# Fitting an antibody to an anti-anti-sigma factor

The surface this antibody covered on its target, an anti-anti-sigma factor from Lentzea, was mostly helical, with some strand and a little loop alongside. It mixed exposed leucines and valines with charged side chains of both signs. The binder was an antibody Fv, the paired variable domains of a heavy chain and a light chain.

Target sequence: MSRQSDGGVSVLTARAVDHDGIAVVVVSGEIDRITENSPLDEAFFAVRQSPAGLVIDLDGVTFFGSAGINMLVAVRREAASAGVPFAVVAETRLVLRPLEVSGVDALLSVHPALPDALAALRSAQPSPR

Starting design: VH: QVQLVQSGAEVKKPGASVKVSCKASGYSFVGYSINWMRQAPGQGLEWMGWIKPFLGSITYADKFQGRVTFTLDTSISTAYMELSRLRSDDTAVYYCARDGPAGTPASYYWGQGTLVTVSS VL: DVVMTQSPLSLPVTLGQPASISCRSSQSLLNDFGINMLHWYLQKPGQSPQLLIYLASNRASGVPDRFSGSGSGTDFTLKISRVEAEDVGVYYCMQNLQGLITFGQGTKLEIK

The predicted pose of the binder on its target:
Amino acid sequence: MSRQSDGGVSVLTARAVDHDGIAVVVVSGEIDRITENSPLDEAFFAVRQSPAGLVIDLDGVTFFGSAGINMLVAVRREAASAGVPFAVVAETRLVLRPLEVSGVDALLSVHPALPDALAALRSAQPSPR
Amino acid sequence: QVQLVQSGAEVKKPGASVKVSCKASGYSFVGYSINWMRQAPGQGLEWMGWIKPFLGSITYADKFQGRVTFTLDTSISTAYMELSRLRSDDTAVYYCARDGPAGTPASYYWGQGTLVTVSS
Amino acid sequence: DVVMTQSPLSLPVTLGQPASISCRSSQSLLNDFGINMLHWYLQKPGQSPQLLIYLASNRASGVPDRFSGSGSGTDFTLKISRVEAEDVGVYYCMQNLQGLITFGQGTKLEIK
């Protein structure tokens, strides 16, 4: 099957991984209005498990615009409601520039690598046991 | 433990420049914006601008545009504020500050302040 | 530019009594996501400012529950349910809508 017959199909994976009680949702591919619910649903499911924190790792993301911004704001709102500290991993200008232009970076805790985000969440809340 | 430690007090003459340092510890320096504020004796707080280490983005408050420069040395987790062409009304305590933990988009960790006195 | 106006500028209070400080902005502080970008600080004598309330109504870590924030859009209030001696200092509201920051003039709280 050629890609021409699939026209407009977005490819995205989102998978939750545990790091000592912190849920990490690793996202790869394109985040658009078709795919935005996948990382959103993974994050909401993770928050419901009452984790010590939540990270969305966007390092593998290859397209990020208004759908991605709206997804992050929704996750921020859900995590805040549940008392779950929330951070984002992003290193590429492809993700960081839309966050800066929208002003959403001011609402988020954005870090260049997963270890940085994990350290920020551990220092922001009760020390790990 | 997040700490912001600023350089010591300075006395300057009108027309000179001052460079205040703000050394950060206890966190990943590049992940957080640094704001600069000042406070003249007996006066309120005045924002001078911010720098975001990650992208190197800078915004200067209009009042200071053309006289203030923010720089970073990420190898030693230090931010700098340089104010040029000093005048007596630049006498103030200068503060650096970092935003709070995740979800707290406001300056939370503050340096101890650096008194800059501009006098003939 | 957003102008932040506090009242009163001087607030003498009897220990144990409530206190209320008003902050008004020249334009709405609601961002595109319905979040009020308004914060409150206390500067105790000889100290750096400390964050009390962020996003209009959230207490910062370690802030006693006698402090509360309310309001939306252009009108905001900081309340102290029972003033203690350690609450003496200057209170500032601050806005950071759209990446530009302005502070109110400050309200000096003193014990009568």

Every structure and every change in binding here was predicted by computer, not measured. Residues are numbered sequentially along each chain, not by an antibody convention.

At the start, heavy-chain F54 and L55, in the CDR-H2 loop, lay around target L96, while heavy-chain K52 formed a salt bridge with target D105. Light-chain F33, I35 and M37, in CDR-L1, covered the helical patch around target V73, V104 and L107. Each step was made on the best design so far, the current lead.

## Step 1: Light-chain I35F

Taken on its own, light-chain I35F appeared to favor predicted binding strongly. The isoleucine had touched only target L107. Phenylalanine kept that contact and reached target V73, R76 and R77, while nearby light-chain F33 picked up target I69 and S102. The broad ring probably suited this patch because it could cover both hydrophobic residues and the long carbon stems of the arginines. The variant became the current lead.

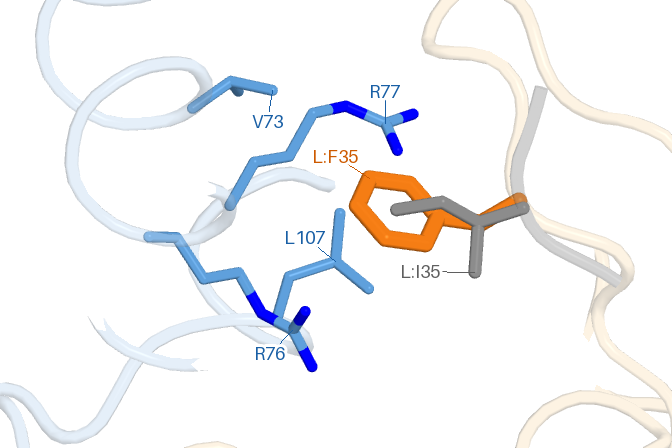
Light-chain I35F, with the old side chain in gray, the new one in orange, and target V73, R76, R77 and L107 in blue. In every panel, a dashed line is a polar contact in that particular model; some don't hold up in repeat predictions, and the text doesn't count them.

## Step 2: Heavy-chain L55W + light-chain F35Q

With heavy-chain L55W + light-chain F35Q in place, predicted binding fell sharply. The leucine had rested on target R93 and L96, and the phenylalanine on the patch around target V73. The variant could not be placed reliably, so its contacts were unknown. Added bulk at one site, a lost ring at the other, or both could have been responsible. Neither substitution was kept.

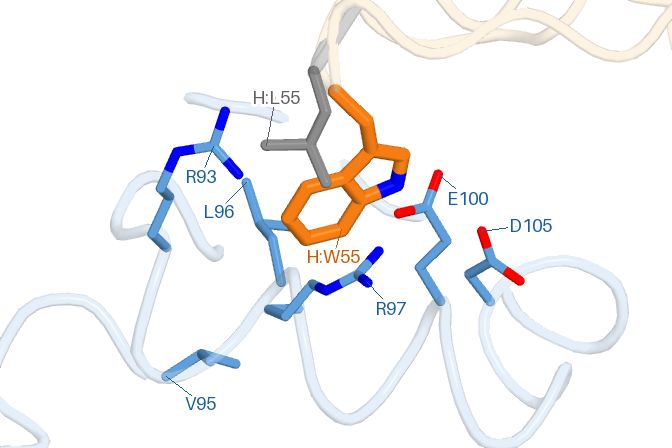
Heavy-chain L55W, overlaid on the earlier design's pose, near target R93, L96 and E100.

## Step 3: Heavy-chain L55T

Heavy-chain L55T was tried next; binding to the target dropped, per the model. Where leucine had met target R93 and L96, threonine only grazed L96. The shorter, more polar side chain probably left too much of that helix uncovered, and leucine stayed.

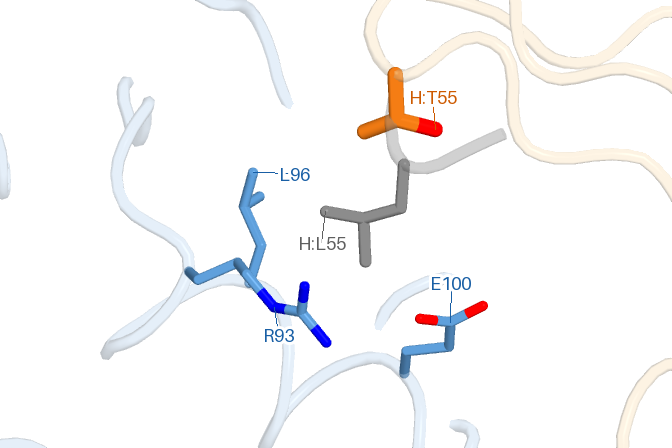
Heavy-chain L55T beside target R93, L96 and E100.

## Step 4: Heavy-chain F54E

The thing to know about heavy-chain F54E is that it greatly weakened the predicted interaction. In the current lead, the phenylalanine lay against target L96 and P112. The glutamate variant gave no dependable binding geometry and was dropped. A likely reason is that those nonpolar residues offered a charged group nothing in exchange for the water it would shed.

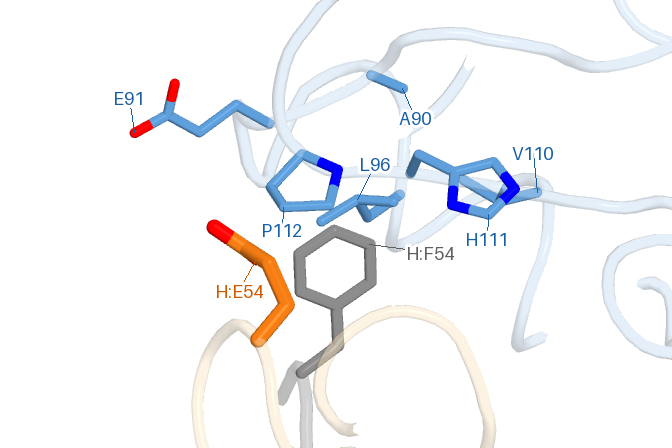
Heavy-chain F54E near target L96, V110, H111 and P112.

## Step 5: Heavy-chain F54D

The predicted affinity of the heavy-chain F54D variant, set against the current lead, came out far behind. Again the ring's contacts with target L96 and P112 gave way to an uncertain placement. Aspartate carries glutamate's charge on a shorter arm, so the two results suggested that this site disfavored an acid of either length.

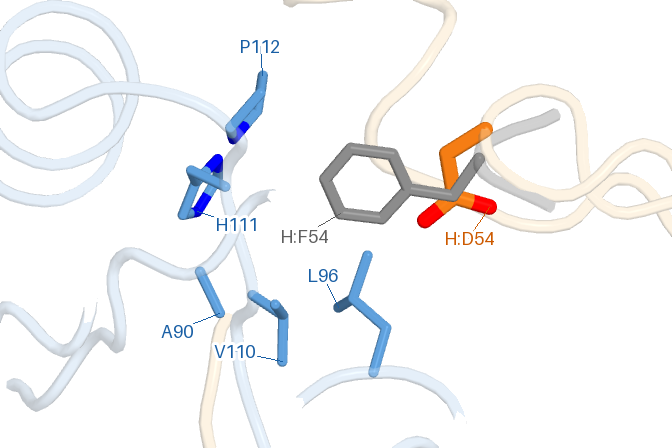
Heavy-chain F54D, superimposed on the earlier design's pose, with target L96, V110 and P112.

## Step 6: Light-chain L55V

Per the model, light-chain L55V probably impaired recognition of the target severely. This leucine, in CDR-L2, had leaned on target L107. Valine is also hydrophobic, but it is shorter and branches nearer the backbone, so it may have fallen short. No trustworthy structure was available to confirm that, and the leucine was retained.

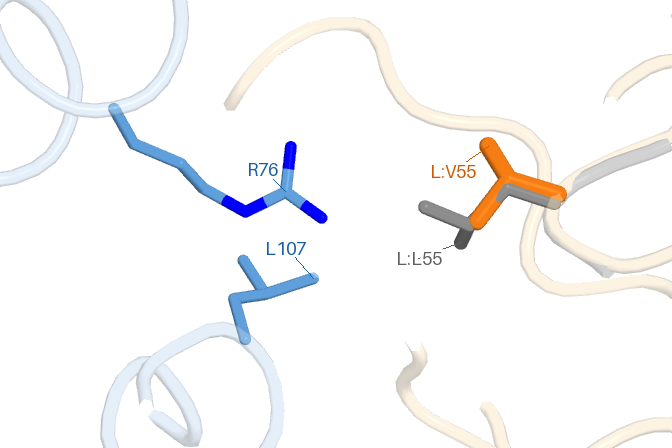
Light-chain L55V, placed on the earlier design's pose, beside target R76 and L107.

## Step 7: Heavy-chain F54L

By itself, heavy-chain F54L appeared to favor modelled binding by a wide margin. Leucine touched target L96 and P112, just as phenylalanine had, so the contacts did not explain the gain. A smaller side chain that was still hydrophobic may simply have settled more comfortably between the helix and the loop. This variant became the current lead.

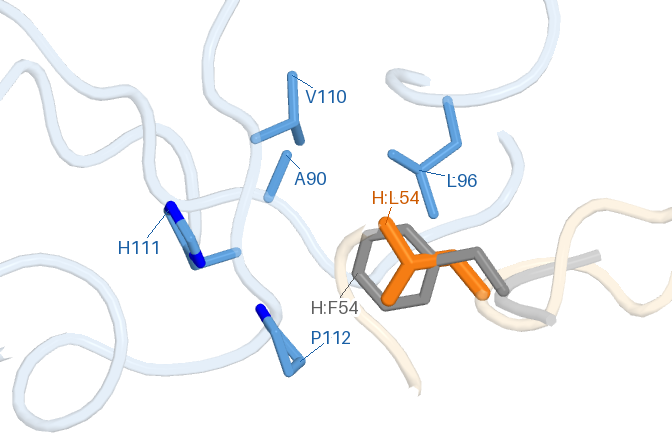
Heavy-chain F54L among target A90, L96, V110, H111 and P112.

## Step 8: Light-chain G34R

With light-chain G34R in place, computed binding stayed about level. The glycine, between the two CDR-L1 phenylalanines, had only brushed target R77, and arginine did no more. Its positive charge apparently came too little into contact with that arginine to matter. The current lead kept glycine.

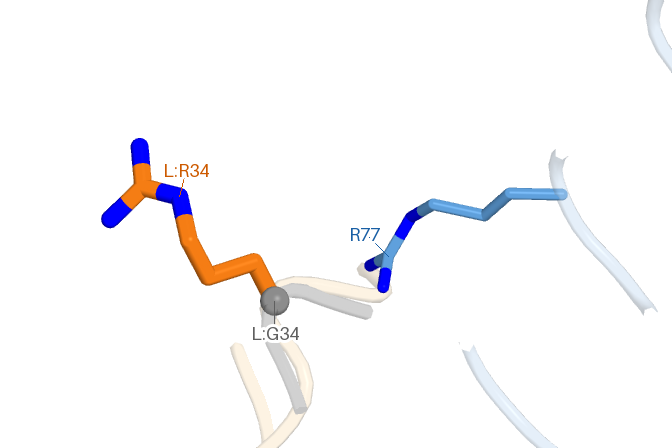
Light-chain G34R next to target R77.

## Step 9: Heavy-chain G31S + L55F

Heavy-chain G31S + L55F were tried together; binding rose, per the model. In CDR-H1, the glycine had skimmed target V110, whereas serine sat against target H111 and formed a hydrogen bond to it. In CDR-H2, phenylalanine kept leucine's contact with target L96 and exchanged R93 for E100 and D105. Heavy-chain K52 also gained a salt bridge to target E100, and heavy-chain L54 reached target H111.

The new hydrogen bond and the ring's wider coverage were both plausible contributors, but neither substitution was tested alone. Both were carried into the current lead.

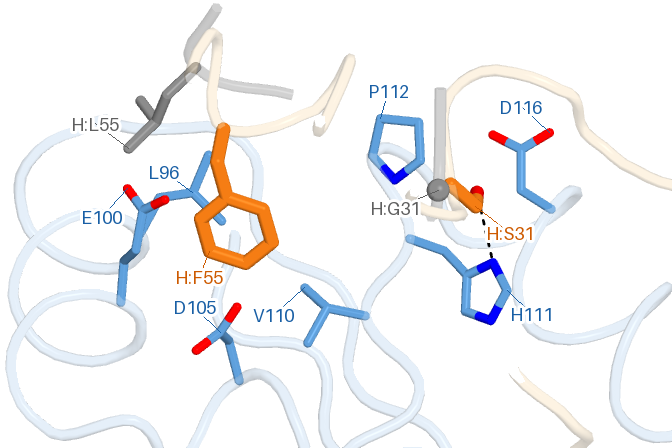
Heavy-chain G31S + L55F with target L96, E100, D105, V110 and H111.

## Step 10: Light-chain F35Q

The main point about light-chain F35Q is that it weakened the modelled interaction. Glutamine held on to target L107 but gave up V73, R76 and R77, and the backbone of heavy-chain G103 lost its hydrogen bond to target R76. Like the starting isoleucine, glutamine covered only part of the patch, which supported the idea that the ring's breadth mattered. Phenylalanine stayed.

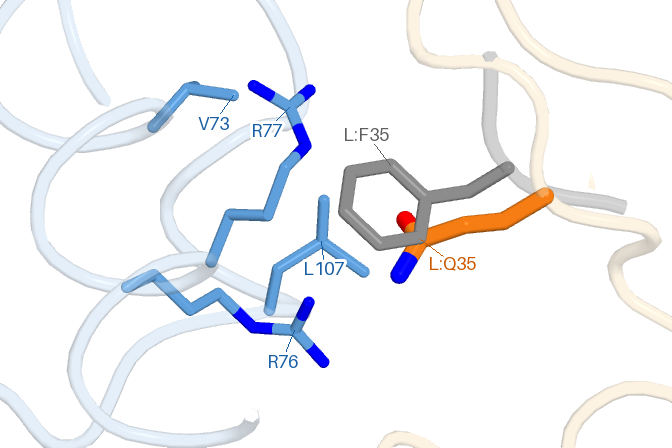
Light-chain F35Q facing target V73, R76, R77 and L107.

## Step 11: Heavy-chain G103Y

Set against the current lead, the heavy-chain G103Y variant came out about even in predicted affinity. This CDR-H3 position kept its backbone hydrogen bond to target R76. Tyrosine also lay against target R76, A79 and A80 and formed hydrogen bonds to the backbone of target A80 and V84. The added contacts brought no clear benefit, for reasons they did not reveal, and the substitution was not kept.

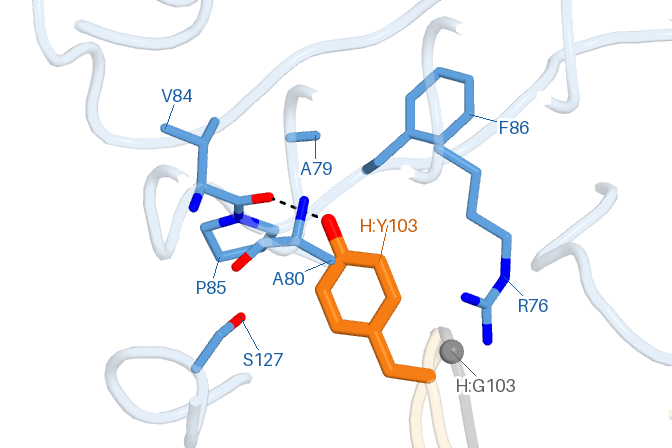
Heavy-chain G103Y alongside target R76, A79, A80 and V84.

## Step 12: Heavy-chain K52R + light-chain F33P

According to the model, heavy-chain K52R + light-chain F33P probably impaired recognition. Arginine preserved lysine's salt bridges to target E100 and D105. Proline retained target V73 and the backbone hydrogen bond to R77, but lost the ring's contacts with I69, S102 and V104. Heavy-chain P105 and light-chain M37 also came away from target L107. The lost packing made F33P the likelier cause, though the pair was never separated. Both were discarded.

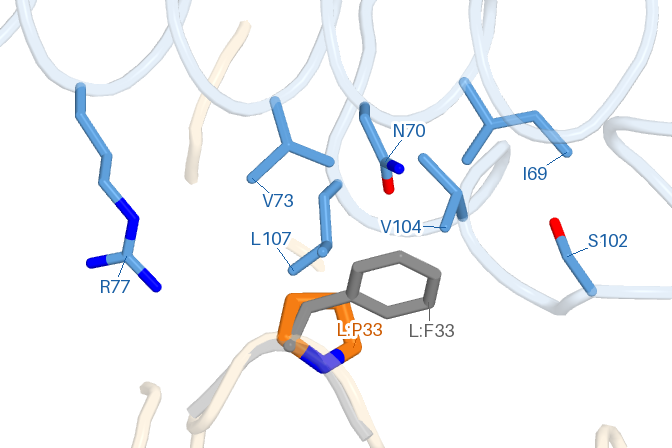
Light-chain F33P near target I69, V73, R77, S102 and V104.

## Step 13: Light-chain G34D

Taken alone, light-chain G34D appeared neutral for predicted binding. Aspartate could in principle have paired with target R77, but like glycine it made only glancing contact. With neither charge making a clear difference, this position seemed peripheral, and glycine remained.

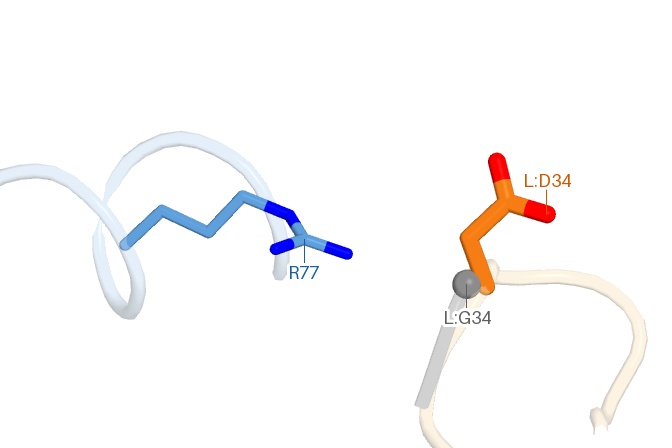
Light-chain G34D next to target R77.

## Step 14: Heavy-chain P105S

With heavy-chain P105S in place, expected binding held roughly steady. Proline and serine both rested on target A106 and L107, suggesting that this CDR-H3 contact did not depend on proline's rigid ring. The current lead was unchanged.

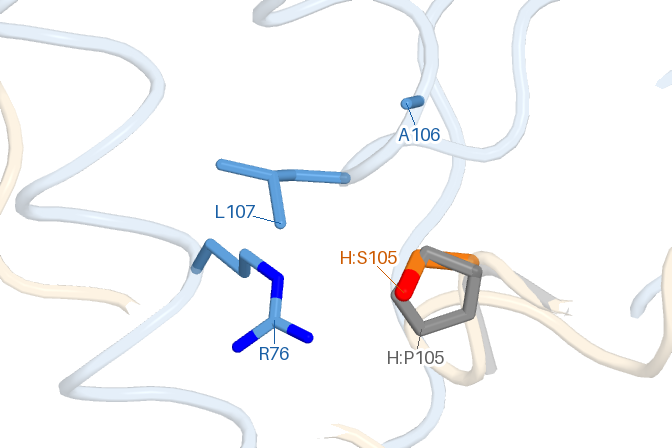
Heavy-chain P105S beside target R76, A106 and L107.

## Step 15: Heavy-chain F55T + light-chain M37F

Heavy-chain F55T + light-chain M37F came next; binding dropped, per the model. Threonine kept target L96 but lost E100 and D105, while the new light-chain ring met target L107 as methionine had. Elsewhere, heavy-chain L54, G103 and P105 lost their respective contacts with target H111, R76 and L107. The result echoed the threonine in step 3, although M37F may have shared the blame. Neither was adopted.

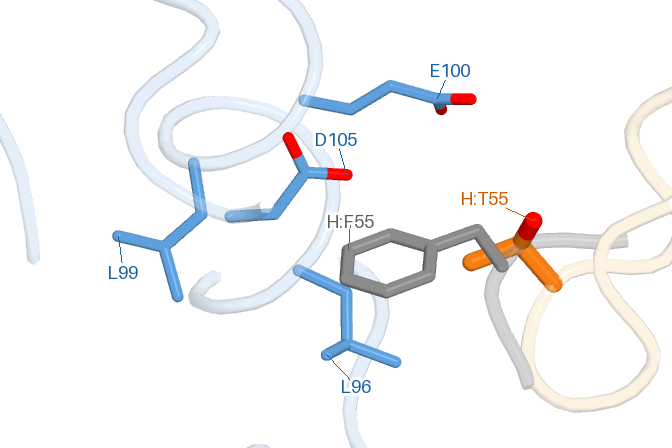
Heavy-chain F55T with target L96, L99, E100 and D105.

## Step 16: Heavy-chain L54W

The thing to know about heavy-chain L54W is that it sharply weakened the computed interaction. Tryptophan kept leucine's contacts with target L96, H111 and P112, lost V110, and added A90 and E91. Those contacts alone did not explain so large a drop. Since leucine had also beaten phenylalanine, the site probably preferred a compact hydrophobic group to a bulky ring. Leucine stayed.

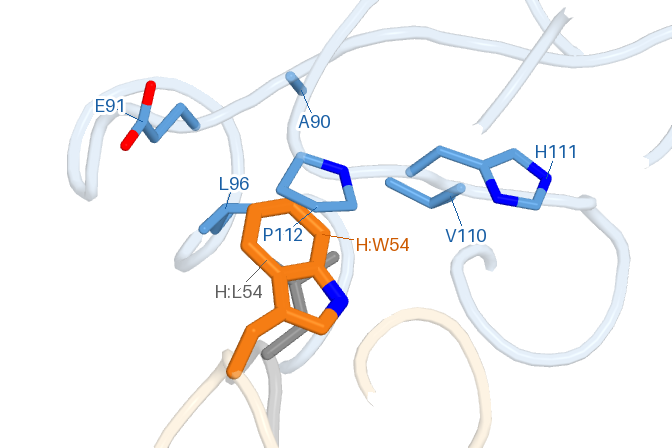
Heavy-chain L54W among target A90, E91, L96, V110, H111 and P112.

## What this target wants from a binder

The best design was the one from step 9, carrying light-chain I35F and heavy-chain G31S + F54L + L55F. It was predicted to bind far better than the start, with a confidently modelled interface.

Final design: VH: QVQLVQSGAEVKKPGASVKVSCKASGYSFVSYSINWMRQAPGQGLEWMGWIKPLFGSITYADKFQGRVTFTLDTSISTAYMELSRLRSDDTAVYYCARDGPAGTPASYYWGQGTLVTVSS VL: DVVMTQSPLSLPVTLGQPASISCRSSQSLLNDFGFNMLHWYLQKPGQSPQLLIYLASNRASGVPDRFSGSGSGTDFTLKISRVEAEDVGVYYCMQNLQGLITFGQGTKLEIK

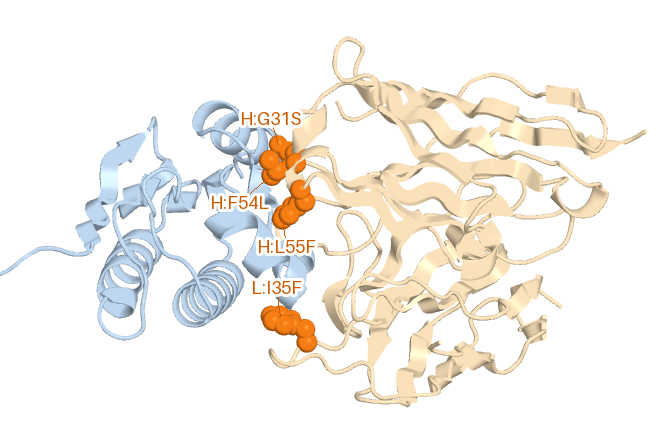
The final complex, with the target in pale blue, the binder in pale orange, and side chains that differ from the start as orange spheres.

The predictions favored well-fitted hydrophobic cover on two patches. Around target V73 and L107, that meant phenylalanine at light-chain 35, leucine at light-chain 55 and probably the ring of light-chain F33. Around target L96 and P112, it meant leucine at heavy-chain 54 and a hydrophobic side chain longer than threonine at heavy-chain 55, where phenylalanine did well in combination with heavy-chain S31.

Polar contacts completed the modelled interface, though their separate contributions were not established. Heavy-chain K52 paired with target E100 and D105, and heavy-chain S28, S31 and S57 formed hydrogen bonds to target D116, H111 and E100, respectively.

The predictions disfavored acids or tryptophan at heavy-chain 54, threonine at heavy-chain 55, glutamine at light-chain 35 and valine at light-chain 55. Light-chain 34 and heavy-chain 103 and 105 tolerated the substitutions tried without improving. Touching more of the target was not enough: predicted gains came with particular side-chain shapes at a few positions.